Mutating a minibinder against an alphaproteobacterial glutaredoxin

The target is glutaredoxin from Alphaproteobacteria: MPEIEIYTQRGCPFCVRAVALLESKKVPFKEINAPRGTQEREDAIRRSGGSTTVPQVFVGDRCLGGCDDLMSLERQGKLDAALGLGEN

The starting binder is: NKKYKKLDIYIYDKDTDEEYLFKLNTDDKKFKKERKKIVEKYKKIKNVMIVLFLRDENGIPPPPLFVDKDGKIYVPPEYDYDASEEIKFLN

Here is the predicted structure of the unmutated complex.
């Protein structure tokens, strides 16, 4: 089962919002602290294909995007499938 | 009939990089008093961000609501979001 990861930083309201959505799904996920100028932020930029902002959410190697992207997936009814849920 | 079941209060001290998160249940009759108590305590921080997140456990969380130094709840204009119902619920 691919690992769900979210890159965040402190003082980021949209990071808090994105984490709250993931928590509502009751799935295990890893929150990675990625302030500007850290290796973790550079990893998030590389893995997302160039996005410089947080949050950034990954399922294995697949980037789901940031907060707005997660909310869009949820609004479309597609977030559960993207997280590996609800395929039955 | 309560649309929002939970309220998260996020406090971020911009000078120290310290953060606090309080989770309140809106079914608790004292939740508004507790929210005001927390806001009054932390608004004394010189350079602080105070943000409220209303949550319906089964829905998309609404955008963040900010609290100014006077304790007023607002949404920055760039979000283009009408938070009238959320603000009424909280007050």
């Amino acid at each position: 089962m691919p690992e769900i990861e979210i890159y965040t930083q402190r003082g980021c309201p949209f990071c808090v919002r994105a984490v709250a959505l993931l928590e509502s799904k009751k799935v295990p996920f890893k929150e990675i602290n990625a302030p500007r100028g850290t290796q973790e932020r550079e990893d998030a930029i590389r893995r997302s294909g160039g996005s410089t902002t947080v949050p950034q959410v990954f399922v294995g190697d697949r980037c789901l995007g940031g907060c707005d992207d997660l909310m869009s997936l949820e609004r479309q009814g597609k977030l559960d499938a993207a997280l590996g849920l609800g395929e039955n | 009939n309560k649309k929002y079941k939970k309220l998260d209060i996020y406090i971020y001290d911009k000078d120290t990089d310290e953060e606090y998160l309080f989770k309140l249940n809106t079914d608790d009759k004292k939740f508004k008093k507790e929210r005001k108590k927390i806001v009054e305590k932390y608004k004394k921080i010189k350079n602080v961000m105070i943000v409220l997140f209303l949550r319906d456990e089964n829905g998309i969380p609404p955008p963040p609501l900010f609290v100014d130094k006077d304790g007023k709840i607002y949404v920055p204009p760039e979000y283009d979001y009408d938070a009238s119902e959320e603000i009424k619920f909280l007050n």

Every structure and outcome described here is computed, and none is measured.

The first mutant carries Y10S, in the binder's first strand, and scores far below the parent sequence, which is the starting design. Y10 hydrogen-bonds to the backbone of target G11 and rests against G11 and V16. With serine, the model cannot place the binder reliably. Serine keeps a hydroxyl, but probably holds it too close to its own backbone to reach the target, and it has no ring to cover V16. Y10 stays.

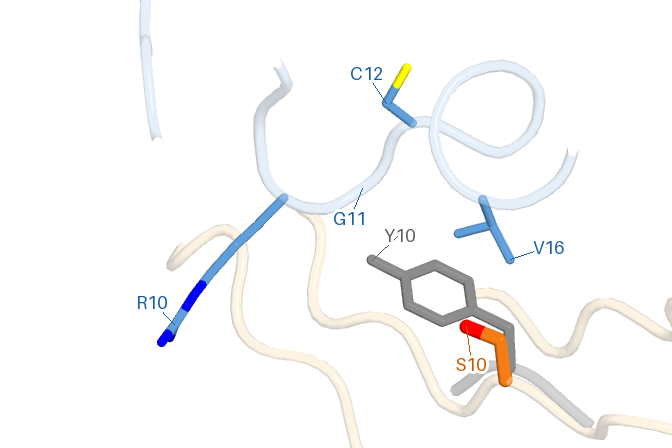
Y10S is overlaid on the parent's pose near target R10, G11, C12 and V16, with the old side chain gray, the new one orange and the target's residues blue. Only one of the repeated predictions is pictured each time, with dashes for its possible hydrogen bonds; a bond that most other predictions lack is treated as absent in the text.

Y12Q, further along the same strand, is predicted to be very damaging. Binder Y12 lies against the target loop at R10 and G11, and the mutant has no dependable docked position. Glycine leaves its backbone exposed, so a flat ring can lie close to it, which a flexible glutamine may do poorly. The tyrosine is kept.

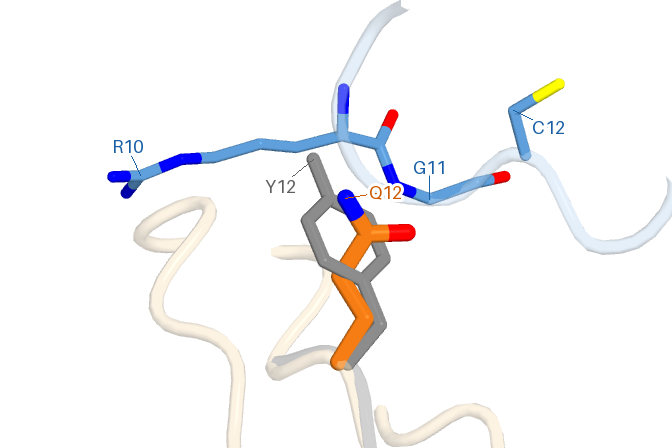
Y12Q is overlaid on the parent's pose beside target R10, G11 and C12.

With F53W, in the third strand, the design is much less likely to bind, by the model. Both rings touch P13, V16 and R17 on a target helix, so the contacts alone do not explain the drop. The larger indole may be too bulky for this space, and it is not adopted.

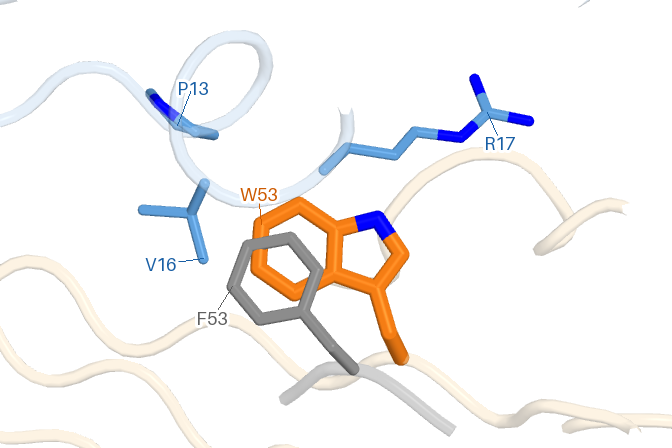
F53W is shown with target P13, V16 and R17.

The double mutant E19L and P64S scores far below the parent sequence. In the binder's second strand, E19 forms a salt bridge with target R10, while loop residue P64 sits against target P13 and F14. Leucine removes the charge, serine removes a rigid nonpolar ring, and the binder's placement becomes uncertain. Either loss could be responsible, and neither mutation is kept.

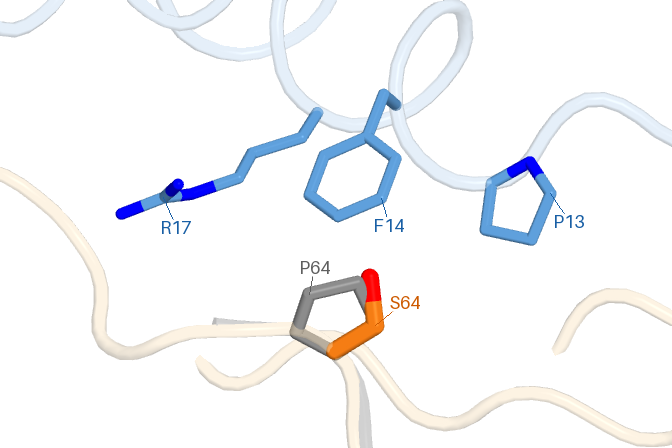
P64S is overlaid on the parent's pose near target P13, F14 and R17.

Together, F53M and R55T in the third strand are predicted to be harmless, though no improvement. Methionine covers target P13, V16 and R17 as phenylalanine did, which suggests that an aromatic ring is not essential here. R55 only grazed target A20, and threonine makes no lasting contact. Elsewhere, binder L21 gains target V16, while binder I60 loses target E74 and binder P61 loses its backbone hydrogen bond to target R17. These shifts may offset each other, and the parent sequence is unchanged.

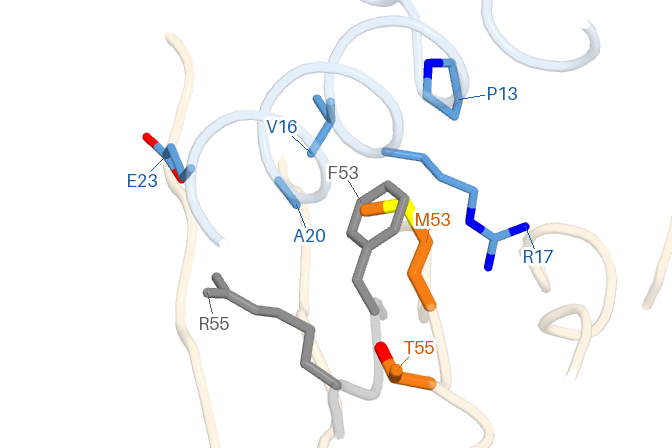
F53M and R55T are shown with target P13, V16, R17, A20 and E23.

Y10W is predicted to be very harmful. Tryptophan still touches target G11 and V16 and also reaches P13, and binder D17 gains a salt bridge to target R10. However, the hydrogen bond to the G11 backbone disappears. Added contact seems not to compensate for losing a well-placed hydroxyl, although the extra bulk may also matter. The parent keeps Y10.

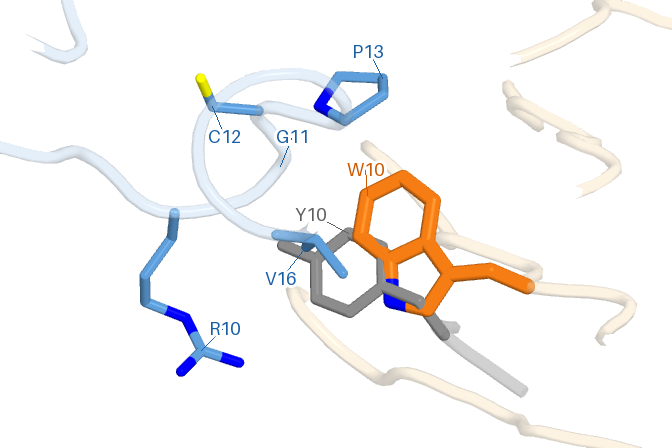
Y10W is shown with target R10, G11, C12, P13 and V16.

F53L scores above the parent sequence. Leucine gives up phenylalanine's contact with target P13 but keeps V16 and R17, and binder P63 now touches R17 too. A compact hydrophobic side chain suits valine and the aliphatic stem of arginine, and it may let the neighboring binder loop settle closer. This mutant becomes the parent sequence.

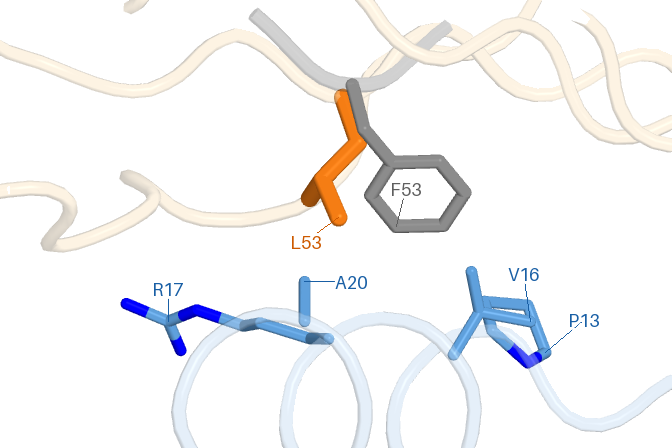
F53L is shown with target P13, V16, R17 and A20.

Combining P63L in the loop with F66A in the fourth strand is predicted to be severely damaging. Leucine touches target R17 as proline did, whereas alanine no longer holds the contact that F66 made with target P13. Losing an aromatic ring against proline is a plausible cause, but P63L may also loosen the loop, and this mutant cannot separate the two. Both are discarded.

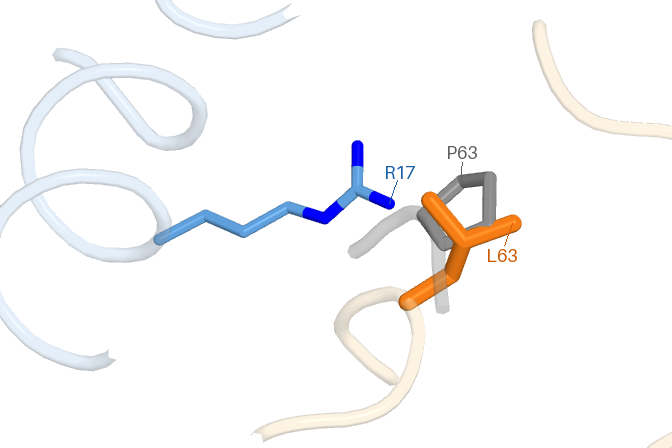
P63L is shown with target R17.

L53A leaves the design less likely to bind, by the model. Leucine reached target V16 and R17, but alanine only brushes V16, and a new contact between binder I60 and target M71 does not rescue the result. Taken with the larger residues already tried, this suggests that a medium-sized side chain fills the space best. L53 remains.

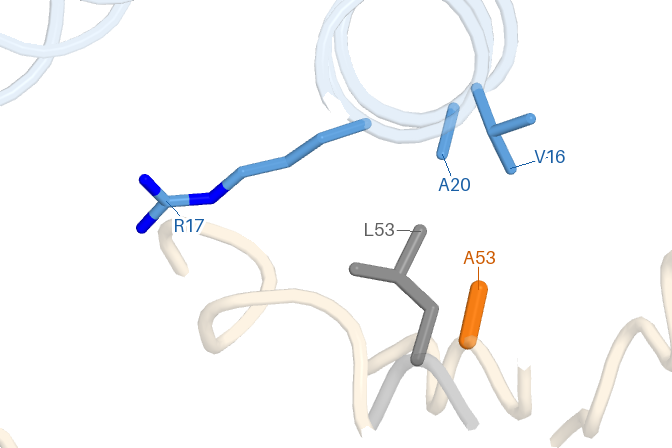
L53A is shown with target V16, R17 and A20.

The Y10E mutant scores far below the parent sequence. In place of tyrosine's contacts with target G11 and V16, the model finds no trustworthy arrangement of the complex. Glutamate's carboxylate cannot normally donate a hydrogen bond, and burying its charge beside a valine is likely to be costly. It is not carried forward.

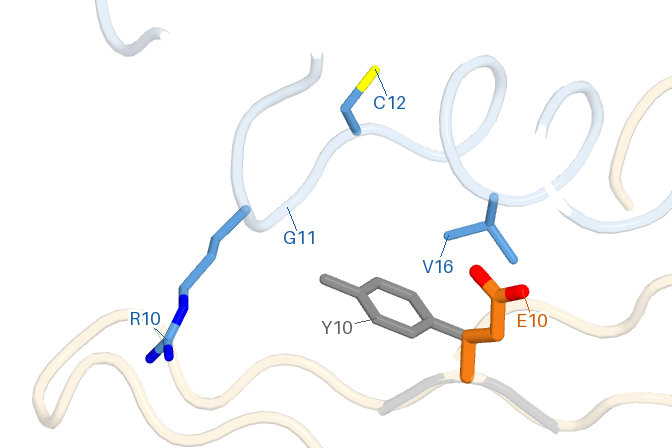
Y10E is overlaid on the parent's pose near target R10, G11, C12 and V16.

Y10V paired with P64Y is predicted to be highly damaging. Valine cannot make Y10's hydrogen bond to target G11, and tyrosine puts a large ring where P64 fitted against target P13, F14 and R17. The binder's position is again unresolved. Since single mutations of Y10 have done comparable harm, this pair says little about position 64 itself. Neither is retained.

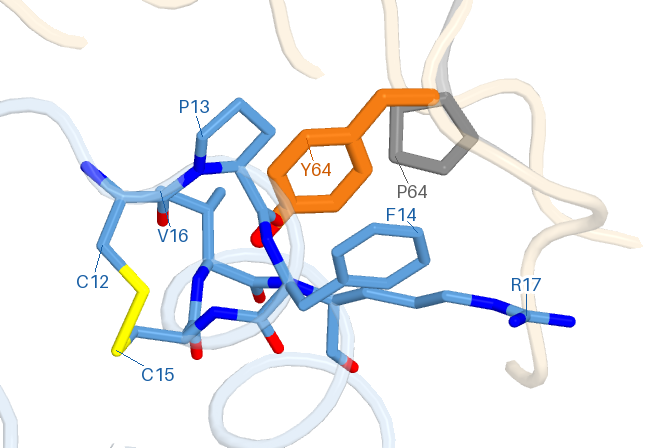
P64Y is overlaid on the parent's pose near target P13, F14, V16 and R17.

E18M and E19D, neighbors in the second strand, are together predicted to be advantageous. E18 had no consistent contact with the target, and methionine only skims target R10. Aspartate keeps glutamate's contact and salt bridge with R10 on a shorter side chain. Such small differences do not explain the gain or show which mutation supplies it. Both enter the parent sequence.

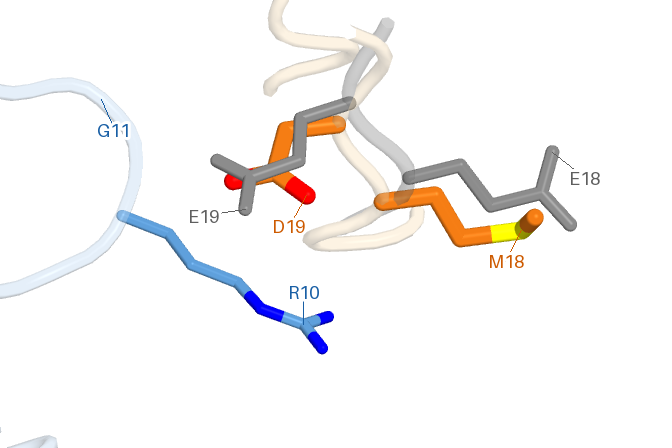
E18M and E19D are shown with target R10 and G11.

The loop mutation P62A is predicted to be helpful. Alanine keeps proline's hydrogen bond to target R17, which is made through the binder's backbone. The changes lie around it: binder I60 gains target L21, binder P61 gains target A20 while leaving M71, and binder Y81 reaches target F14. Removing one ring from a run of prolines may free the loop to fit the helix better. P62A is carried forward.

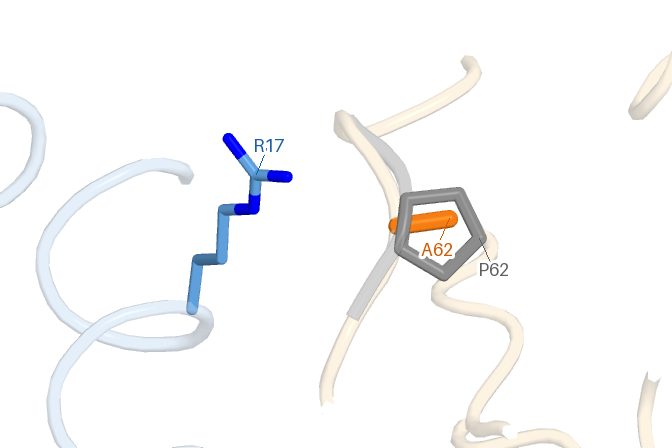
P62A is shown with target R17.

P61L, in the same loop, makes the design far less likely to bind, by the model. Leucine keeps the backbone hydrogen bond to target R17 and the contacts with R17 and A20, but loses target L21. In addition, binder L53 loses R17, and binder R55 loses both its contact with A20 and its hydrogen bond to that residue's backbone. This proline probably sets a loop shape on which nearby contacts depend, and it stays.

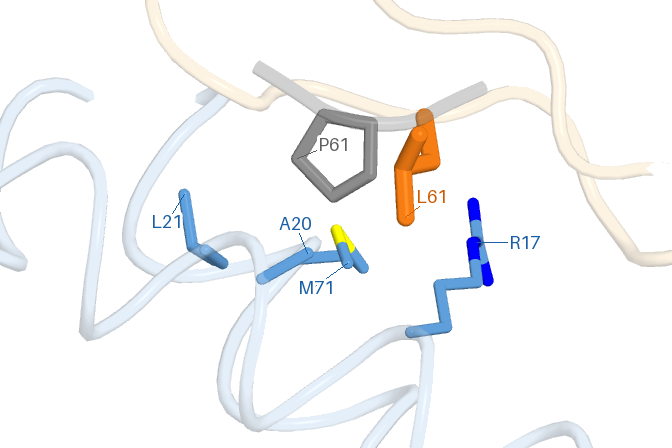
P61L is shown with target R17, A20, L21 and M71.

P63Y is predicted to be tolerated, scoring about level with the parent sequence. Proline touched target R17, whereas tyrosine meets target F14, and binder Y81 loses its own contact with F14. One aromatic partner seems simply to replace another. This tolerance points toward F66A as the trouble in the earlier P63L and F66A mutant, without proving it. The parent retains P63.

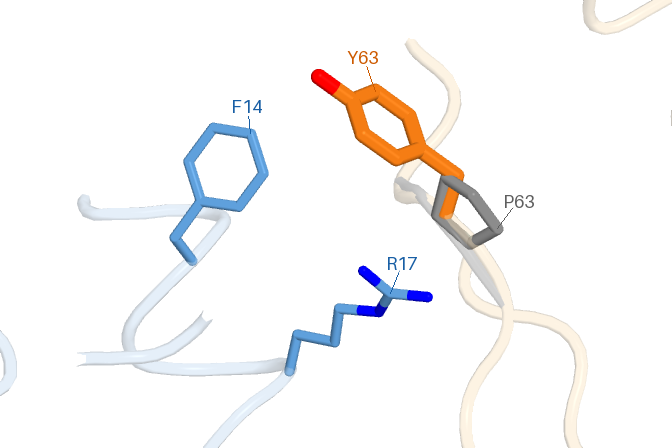
P63Y is shown with target F14 and R17.

L53K scores far below the parent sequence. Leucine's contacts with target V16 and R17 give way to a complex that the model cannot settle. Lysine would bring a positive charge onto a nonpolar patch next to an arginine, so both burial and repulsion probably count against it. Leucine is kept.

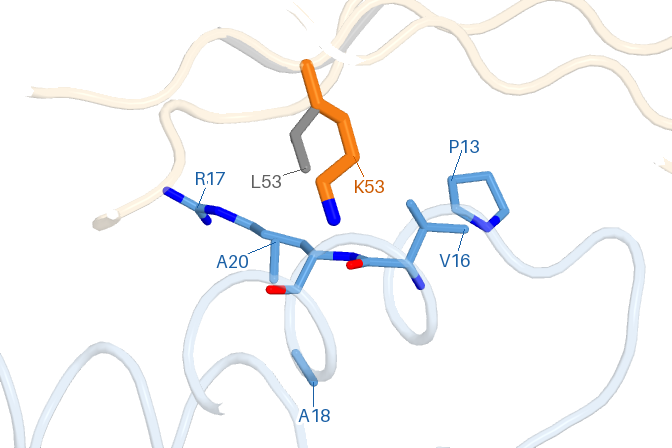
L53K is overlaid on the parent's pose near target P13, V16, R17 and A20.

Y10T is predicted to be harmful. Threonine still touches target V16 but loses the contact and hydrogen bond with G11. Binder D19 regains a salt bridge to target R10, which appears to come and go between models, and binder P64 touches target R17. The drop is milder than for other replacements of Y10, but the parent sequence has changed since those, so threonine itself may not be the reason. Y10 stays.

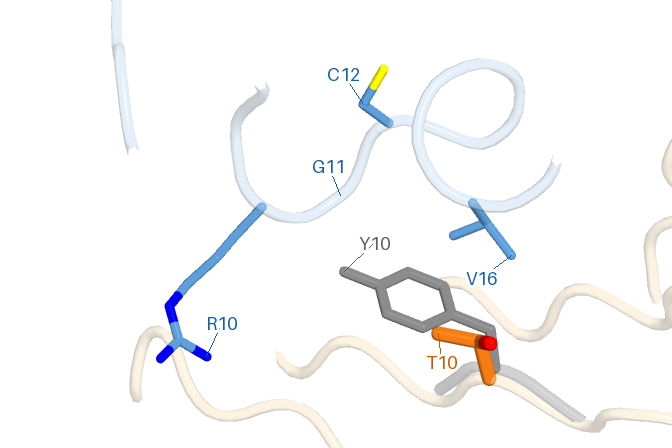
Y10T is shown with target R10, G11, C12 and V16.

The best design carries E18M, E19D, F53L and P62A. It scores far above the starting binder, and the model is confident in its interface.

Its sequence is: NKKYKKLDIYIYDKDTDMDYLFKLNTDDKKFKKERKKIVEKYKKIKNVMIVLLLRDENGIPAPPLFVDKDGKIYVPPEYDYDASEEIKFLN

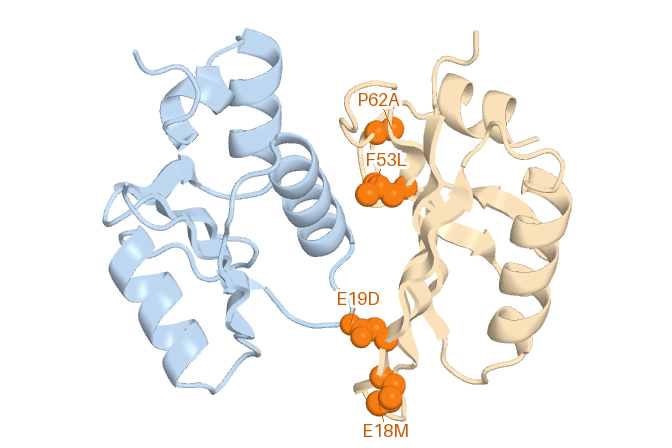
The final complex is shown with the target pale blue, the binder pale orange and the side chains that differ from the start as orange spheres.

At the target's R10 and G11 loop, the predictions favor tyrosines at binder positions 10 and 12. Y10 combines a backbone hydrogen bond with cover for target V16, and no replacement tried matches it. An acidic residue at binder position 19 suits target R10, although its contribution is never isolated.

Against target V16 and R17, the predictions favor a medium-sized hydrophobic residue at binder position 53, with leucine the best tried. The binder loop does best with proline at 61 and alanine at 62, both hydrogen-bonding to R17 through their backbones, while 63 accepts proline or tyrosine. Binder M49, V51, P64, F66, Y79 and Y81 give nonpolar cover to target P13 and F14, and binder K23 and R55 pair with target E23, though none of these is tested alone.

The changes to avoid, by the model, are replacing either tyrosine at the target loop, putting a very large, very small or positively charged side chain at position 53, and exchanging P61 for leucine.